Antibody Fv design against a PAS domain-containing protein

The target was a PAS domain-containing protein, and the sequence used may represent just one of its domains. The site was mainly a stretch of short helices and loops with exposed backbone, hydrophobic side chains and a few acidic residues. All structures and changes in binding described here were computed, not measured.

Target sequence: MEKAEVIKAFHLMWDNYPESAMLIDKKRNIIAANKVAPSTGRIEGNKCALVEPLEQHKGCRAEEAWKNGEASYRKKVGKLGDVVSFWIPVDGYPDYLVHFSVGSIQKYEYNV

Starting Fv: VH: QVQLQQSGPDVVRPGVSVKISCKGSGYTFTDVYIHWVKQSHAKSLEWIGVIKPGDGITKYNQKFKGKAAITVDKSSSTAYLELARLTSEDSAIYYCASNKNPTLMNYWGQGTSVTVSS VL: DIVLTQSPATLSVTPGDSVSLSCRASQTIYEALHWYQQKSHESPRLLIKYAKTLESGIPSRFSGSGSGTDFTLSINSVETEDFGMYFCQQVYKVPLTFGAGTKLELK

Predicted starting complex, target first:
Amino acid sequence: MEKAEVIKAFHLMWDNYPESAMLIDKKRNIIAANKVAPSTGRIEGNKCALVEPLEQHKGCRAEEAWKNGEASYRKKVGKLGDVVSFWIPVDGYPDYLVHFSVGSIQKYEYNV
Amino acid sequence: QVQLQQSGPDVVRPGVSVKISCKGSGYTFTDVYIHWVKQSHAKSLEWIGVIKPGDGITKYNQKFKGKAAITVDKSSSTAYLELARLTSEDSAIYYCASNKNPTLMNYWGQGTSVTVSS
Amino acid sequence: DIVLTQSPATLSVTPGDSVSLSCRASQTIYEALHWYQQKSHESPRLLIKYAKTLESGIPSRFSGSGSGTDFTLSINSVETEDFGMYFCQQVYKVPLTFGAGTKLELK
């Protein structure tokens, strides 16, 4: 799948995700961002390091995901409670990761 | 109260460089992003780039690579725009602008006029 | 680069008129669009962020609408202090870009 096809697939799958999601390359460029991401400062063409907290880049979970070819994650306490961030390799295209979080801009409750 | 105070106007000859300052007050300098914007004659606005003062990471509009350099001095809460090898095309008003979000610019400096004359 | 086309270039009105200013993007930018006002000899002033959200301190006669490629800034009952330039800006993709502006002027 060419870069253009990966970008198209990313938008097809992630544009309606209710938090920020990004497609990133090995140089940590944001090569695509979903509908919500710009409202958090995450836009296509910026580097992750520009828009992310410095602490989030320590121990680089993206490098772990690329090295192992499988998802990596980090759990932390955020403004709204627990936040889990994921870095997921694009199957068949090891130069790309999808990066997103759960709990960063909204809180999820148990079903009643 | 957030304020951005820019250096005064410059009239310069072609071929020299100029360095514009933007001093911030009323906020923590490392909590914001500083943008630079060029306004050529009364209407045309162009984004030059952005800097994250806490770690010095920048992103430039490709059009201004090689022309513009954005830096900060954290100890004085001042951002700088340096413009190299000026030509008449560089005559413009240059603004700094800031926000905690790198996509917003709700605080603006007063602008710095640069005039390049032969 | 994403091109923003603003229309009309000039809009001549009488105070009390209601007006709409258009901004069209060359590709979808969802709602990643801001509106600025610039009066003569002043810095730009943020009016509307993310297409629809009024910035704090901006009068409620200003409103924004649209998504995707077509965006509108509306001014309900123009006041004399509203005359000046209005710019849209996209914040979807680097480089950040502005429209060429609409001049709102006294008829």
């Amino acid at each position: 799948m060419e870069k253009a096809e990966v970008i198209k697939a990313f938008h097809l799958m992630w544009d309606n995700y209710p938090e920020s999601a990004m497609l990133i390359d090995k140089k940590r460029n944001i090569i695509a961002a979903n509908k919500v991401a710009p409202s958090t400062g995450r836009i296509e063409g910026n580097k992750c390091a520009l828009v992310e907290p410095l602490e989030q880049h320590k121990g680089c979970r993206a490098e772990e995901a690329w090295k192992n070819g499988e998802a990596s994650y980090r759990k932390k306490v955020g403004k709204l409670g627990d936040v889990v961030s994921f870095w997921i390799p694009v199957d068949g295209y090891p130069d790309y990761l999808v990066h997103f979080s759960v709990g960063s801009i909204q809180k999820y409750e148990y079903n009643v | 109260q957030v304020q951005l105070q820019q250096s005064g106007p410059d009239v310069v000859r072609p071929g020299v460089s100029v360095k514009i300052s933007c001093k911030g007050s009323g906020y923590t300098f490392t909590d914001v992003y500083i943008h630079w914007v060029k306004q050529s004659h009364a209407k045309s606005l162009e984004w030059i780039g952005v800097i994250k003062p806490g770690d010095g990471i920048t992103k430039y509009n490709q059009k201004f690579k090689g022309k513009a350099a954005i830096t900060v001095d954290k100890s004085s809460s001042t951002a700088y725009l340096e413009l190299a090898r000026l030509t008449s095309e560089d005559s413009a008003i240059y603004y700094c602008a800031s926000n905690k979000n790198p996509t917003l610019m709700n605080y603006w400096g007063q602008g710095t006029s640069v005039t390049v004359s032969s | 680069d994403i091109v923003l086309t603003q229309s009309p270039a000039t809009l001549s009105v009488t105070p009390g008129d209601s007006v709409s200013l258009s901004c069209r993007a060359s590709q979808t930018i969802y709602e990643a669009l801001h509106w600025y006002q610039q009066k003569s000899h002043e810095s730009p002033r943020l009016l509307i962020k993310y297409a629809k959200t009024l910035e704090s301190g901006i009068p409620s006669r200003f409103s924004g609408s649209g998504s995707g490629t077509d965006f509108t800034l509306s001014i309900n009952s123009v006041e004399t202090e509203d005359f000046g330039m209005y710019f849209c800006q996209q914040v979807y993709k680097v480089p950040l870009t502005f429209g060429a502006g609409t001049k709102l002027e006294l008829k």

Numbering is sequential along each chain. HC and LC mark the antibody's heavy and light chains, and residues without a chain label belong to the target.

At the start, HC CDR1 and CDR2 gathered around target Leu50, HC CDR3 lay along Ser39 to Ile43, and the LC reached residues including Asp15, Pro38 and Glu44. Each trial was made from the running best and compared with it, and only improvements were carried forward.

Trial 1 changed HC threonine 103 to glycine and LC tyrosine 30 to glutamate. The threonine had rested against Gly41 and Ile43, while the tyrosine had packed against Asp15 and Lys35 and hydrogen-bonded to Asp15. The variant ranked far worse, and could not be placed reliably on the target. Lost packing and repulsion between the glutamate and Asp15 were plausible causes, but could not be separated.

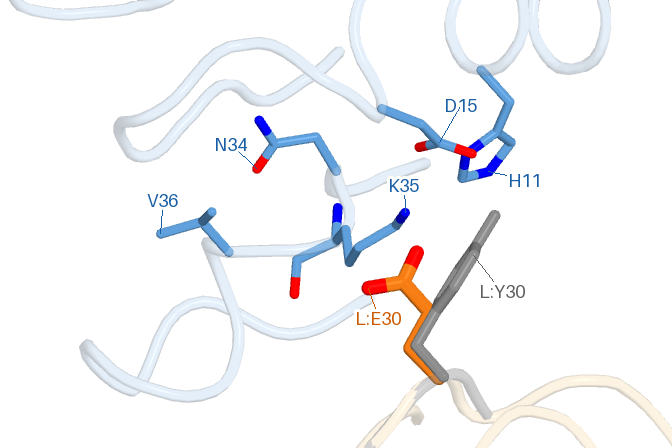
LC tyrosine 30 to glutamate, overlaid on the earlier pose near His11, Asp15 and Lys35, with the old side chain gray, the new one orange and target residues blue. Dashes in these pictures mark polar contacts in a single prediction; the discussion ignores those that don't recur across predictions.

In trial 2, HC proline 102, which lay against Gly41, became phenylalanine. Predicted binding was essentially unchanged. The ring reached Ile43, Asn46 and Leu50 instead, and HC Thr103 gained a hydrogen bond to the Pro38 backbone, apparently an even exchange.

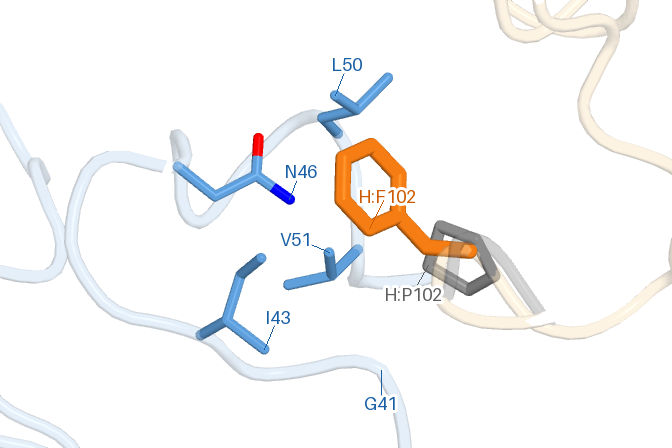
HC proline 102 to phenylalanine, with Gly41, Ile43, Asn46 and Leu50.

Trial 3 mutated LC tyrosine 92 to serine, removing a ring that only grazed His11, Ala33, Pro38, Ile43 and Glu44. The design ranked about the same. The serine's backbone hydrogen-bonded to that of Glu44, and LC Leu96 replaced LC Val94 against Ile43. The ring seemed to contribute little.

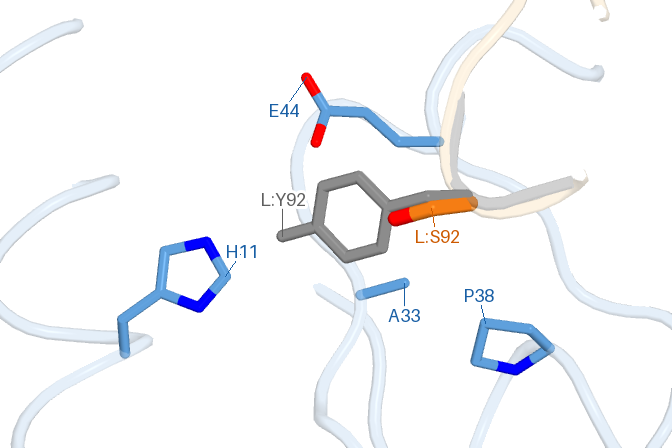
LC tyrosine 92 to serine, with His11, Ala33, Pro38 and Glu44.

Trial 4 changed LC tyrosine 50 to tryptophan, at a CDR2 position touching Ser39. The modelled interaction got stronger, and this became the running best. The tryptophan covered both Pro38 and Ser39, while LC Ala32 lost its contact with Pro38. Proline stacks well on aromatic faces, and the broader indole probably suited this piece of helix.

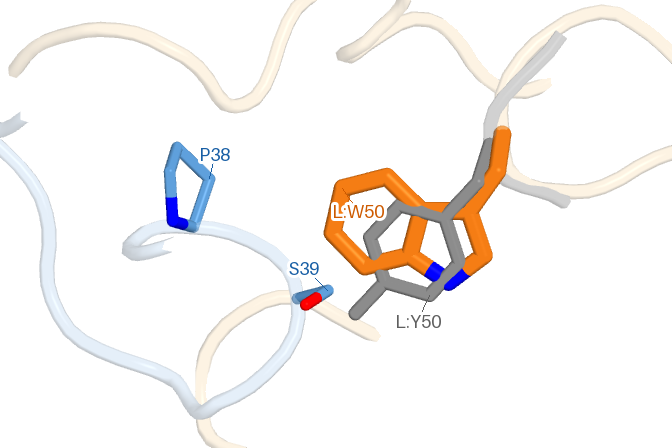
LC tyrosine 50 to tryptophan, with Pro38 and Ser39.

In trial 5, LC lysine 93 became glycine. The lysine had lain against Glu44 and formed a salt bridge with it. The mutation was predicted to weaken binding. Glycine made only glancing contact with Ile43 and Glu44, suggesting that the charge pair and its packing mattered, though a more flexible loop may also have cost something.

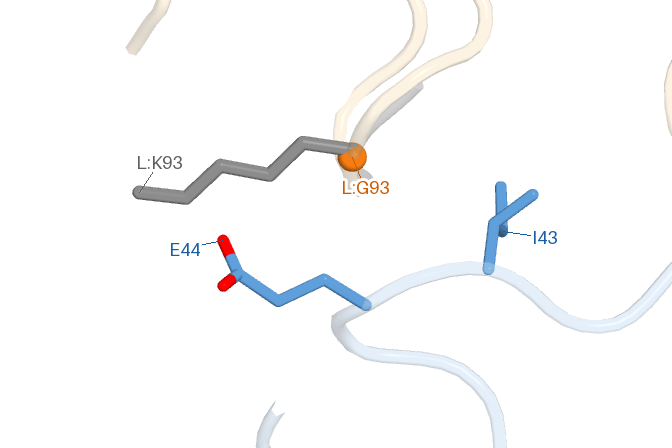
LC lysine 93 to glycine, with Ile43 and Glu44.

Trial 6 combined HC isoleucine 57 to leucine with HC asparagine 101 to isoleucine. The old isoleucine had touched Ala49 and Leu50, and the asparagine had hydrogen-bonded to the Ser39 backbone. The calculation favored the pair, and both joined LC Trp50 in the running best. HC Leu57 kept the same partners, HC Ile101 merely brushed Ser39 to Gly41, and LC Ala32 regained Pro38. A better hydrophobic fit may have outweighed the lost hydrogen bond, but neither mutation could be credited alone.

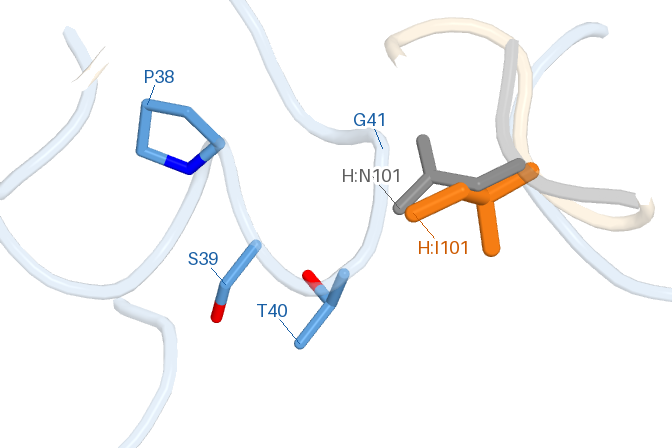
HC asparagine 101 to isoleucine, with Pro38 through Gly41.

Trial 7 changed HC tyrosine 33 to serine and LC tyrosine 30 to leucine. The HC ring had pressed against Leu50 and hydrogen-bonded to its backbone, while the LC ring had met Asp15 and Lys35. The result was a far poorer predicted binder. The serine had no lasting contact, and the leucine kept its packing but lacked the Asp15 hydrogen bond. New contacts from HC Ile101 to Ser39 and HC Pro102 to Val51 apparently could not replace what one or both tyrosines had supplied.

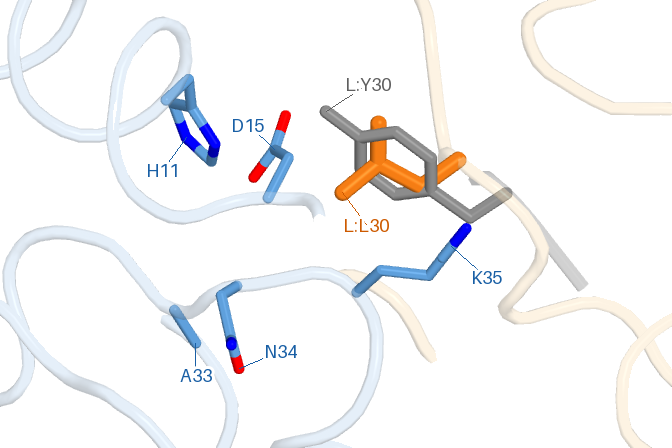
LC tyrosine 30 to leucine, with His11, Asp15 and Lys35.

Trial 8 mutated HC lysine 52 to glutamate. The lysine had lain along Leu50 and donated hydrogen bonds to the backbone of target Ala49 and Glu52. The modelled interaction became much weaker. The new side chain scarcely reached Leu50, and HC Leu57 lost that contact, although HC Pro102 gained it. Backbone carbonyls suit an ammonium group, whereas a carboxylate cannot donate to them, which probably explained much of the loss.

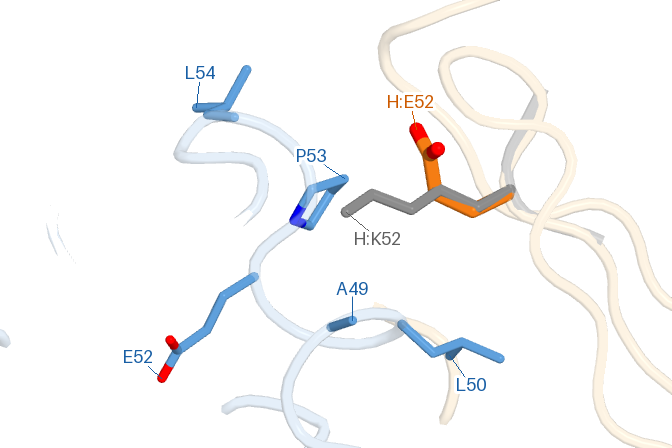
HC lysine 52 to glutamate, with target Ala49, Leu50 and Glu52.

Trial 9 paired HC lysine 52 to leucine with LC tryptophan 50 to tyrosine, replacing the same backbone-bonding lysine and the indole over Pro38 and Ser39. This design ranked far worse. The leucine only skimmed Leu50, while the restored tyrosine touched Pro38 and Ser39 and hydrogen-bonded to the Pro38 backbone. The reversion may have contributed, but together with trial 8, the result suggested a need for the lysine's hydrogen bonds.

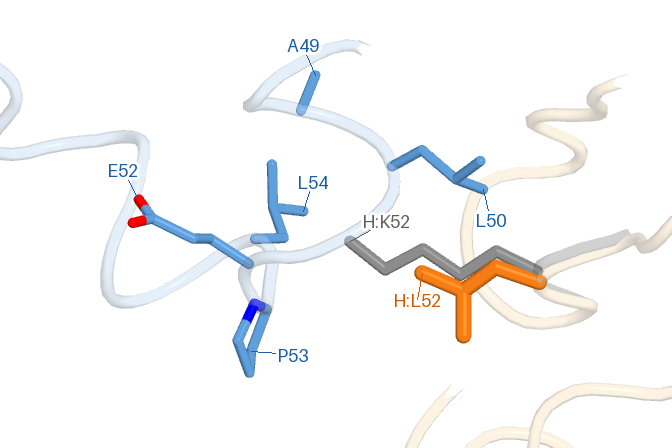
HC lysine 52 to leucine, with target Ala49, Leu50 and Glu52.

In trial 10, HC valine 50 became isoleucine and HC isoleucine 101 became tryptophan. Both had made marginal contacts, the former with Leu50 and the latter with Ser39 to Gly41. The calculation disfavored the pair. HC Ile50 remained marginal, the tryptophan settled against Thr40, and HC Pro102 reached Val51. These added contacts did not explain the decline.

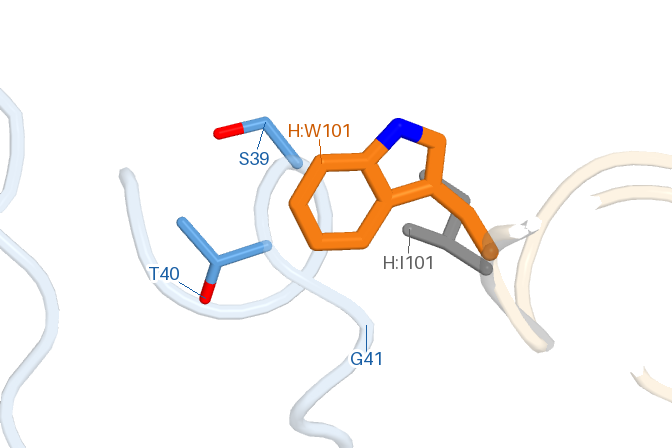
HC isoleucine 101 to tryptophan, with Ser39, Thr40 and Gly41.

Trial 11 changed both HC tyrosine 33 and HC leucine 57 to arginine. The tyrosine had engaged the side chain and backbone of Leu50, and the leucine had covered Ala49 and Leu50. Binding was predicted to weaken greatly, and no dependable arrangement of the complex emerged. The long, charged side chains were probably ill suited to this hydrophobic patch.

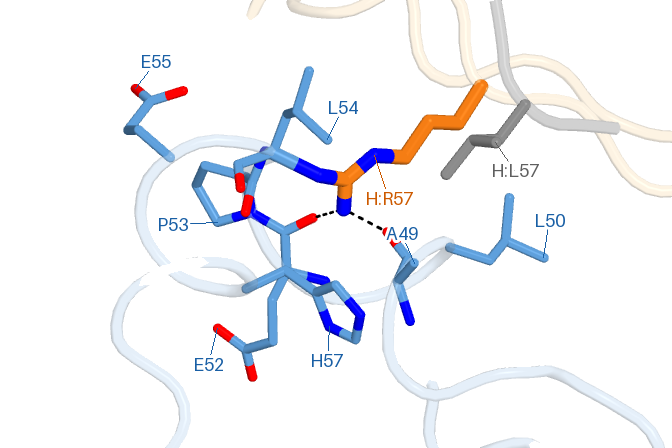
HC leucine 57 to arginine, with Ala49, Leu50 and Glu52 through Glu55.

Trial 12 combined HC glycine 54 to arginine with LC valine 94 to tyrosine. The glycine had just reached Leu54, while the valine had touched Ile43 and Gly45 and shared a backbone hydrogen bond with Glu44. The variant was a poorer predicted binder. The arginine found no stable partner, the tyrosine kept the valine's contacts and added Asn46, and HC Lys52 gained a hydrogen bond to the Leu50 backbone. The contacts offered no clear cause.

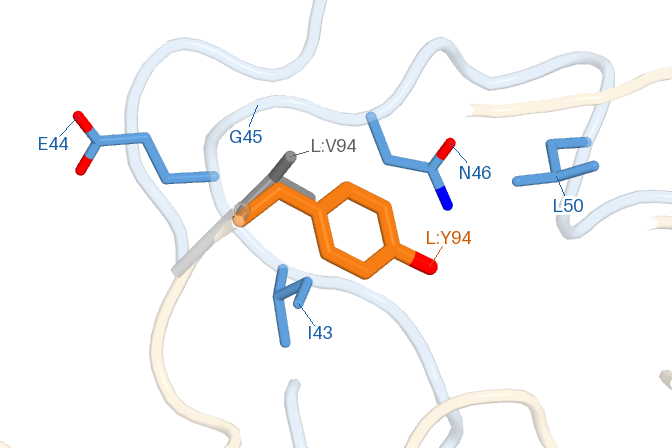
LC valine 94 to tyrosine, with Ile43 through Asn46 and Leu50.

Trial 13 changed HC threonine 103 to serine and LC leucine 96 to glycine. In the running best, the threonine hydrogen-bonded to the Pro38 backbone and touched Gly41 and Ile43, while the leucine grazed Ile43. The modelled interaction weakened. Serine kept the hydrogen bond and Ile43 but lost Gly41, the glycine made no consistent contact, and LC Val94 came off Ile43. Thinner packing around Ile43 was a likely reason.

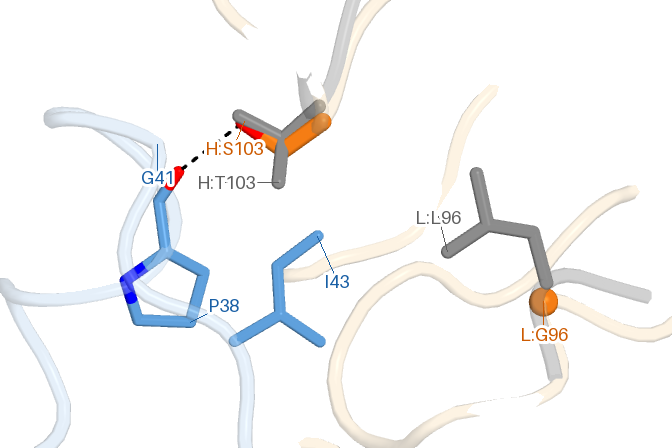
HC threonine 103 to serine and LC leucine 96 to glycine, with Pro38, Gly41 and Ile43.

Trial 14 mutated only LC tyrosine 30, the partner of Asp15 and Lys35, to isoleucine. It ranked worse. Isoleucine kept Lys35 but lost Asp15, and the salt bridge from LC Lys93 to Glu44 disappeared, although LC Tyr92 gained a hydrogen bond to His11. Consistent with trials 1 and 7, the position seemed to prefer a ring carrying a hydrogen-bond donor for Asp15.

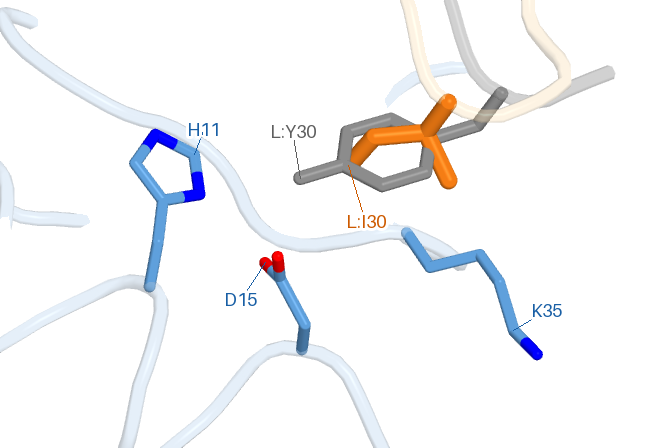
LC tyrosine 30 to isoleucine, with His11, Asp15 and Lys35.

Trial 15 changed LC tyrosine 92 to phenylalanine, at the loosely engaged position near His11, Ala33, Pro38, Ile43 and Glu44. The calculation showed no clear preference. Phenylalanine kept these faint contacts except for His11, so the hydroxyl appeared dispensable.

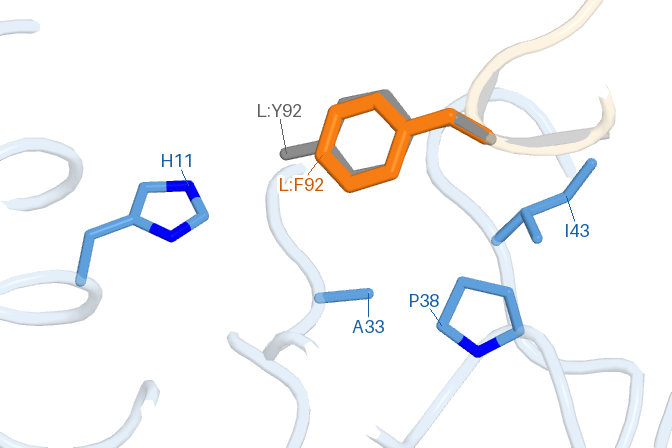
LC tyrosine 92 to phenylalanine, with His11, Ala33, Pro38 and Ile43.

The best design overall came from trial 6 and carried HC Leu57, HC Ile101 and LC Trp50. It was a far better predicted binder than the start, though its interface was modelled with only moderate confidence.

Final Fv: VH: QVQLQQSGPDVVRPGVSVKISCKGSGYTFTDVYIHWVKQSHAKSLEWIGVIKPGDGLTKYNQKFKGKAAITVDKSSSTAYLELARLTSEDSAIYYCASNKIPTLMNYWGQGTSVTVSS VL: DIVLTQSPATLSVTPGDSVSLSCRASQTIYEALHWYQQKSHESPRLLIKWAKTLESGIPSRFSGSGSGTDFTLSINSVETEDFGMYFCQQVYKVPLTFGAGTKLELK

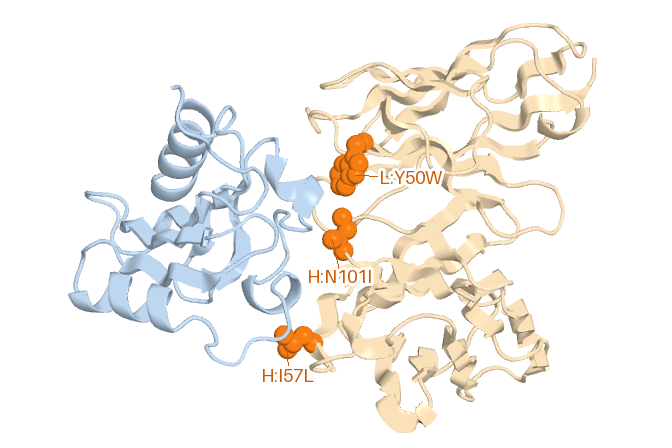
The final complex, with the target pale blue, the binder pale orange and side chains that differ from the start as orange spheres.

The predictions favored a binder that covered target Leu50 and hydrogen-bonded to the backbone around it. HC Lys52 had the clearest support as a donor there, while the case for aromatic HC Tyr33 and aliphatic HC Leu57 rested on paired mutations. On the LC, the predictions favored tyrosine at 30 for Asp15, tryptophan at 50 over Pro38 and Ser39, and lysine at 93 for Glu44. Packing around Ile43 from HC Thr103 and LC Val94, with LC Leu96 nearby, also appeared worth keeping.

The calculation disfavored an acid at HC 52, loss of the LC 30 donor and removal of the LC 93 side chain. It also disfavored the paired mutations that put arginines by Leu50, trimmed side chains near Ile43, or added bulk at HC 50 and 101 or at HC 54 and LC 94. LC 92 and HC 102 tolerated the substitutions tried, and extra contacts alone did not ensure stronger predicted binding.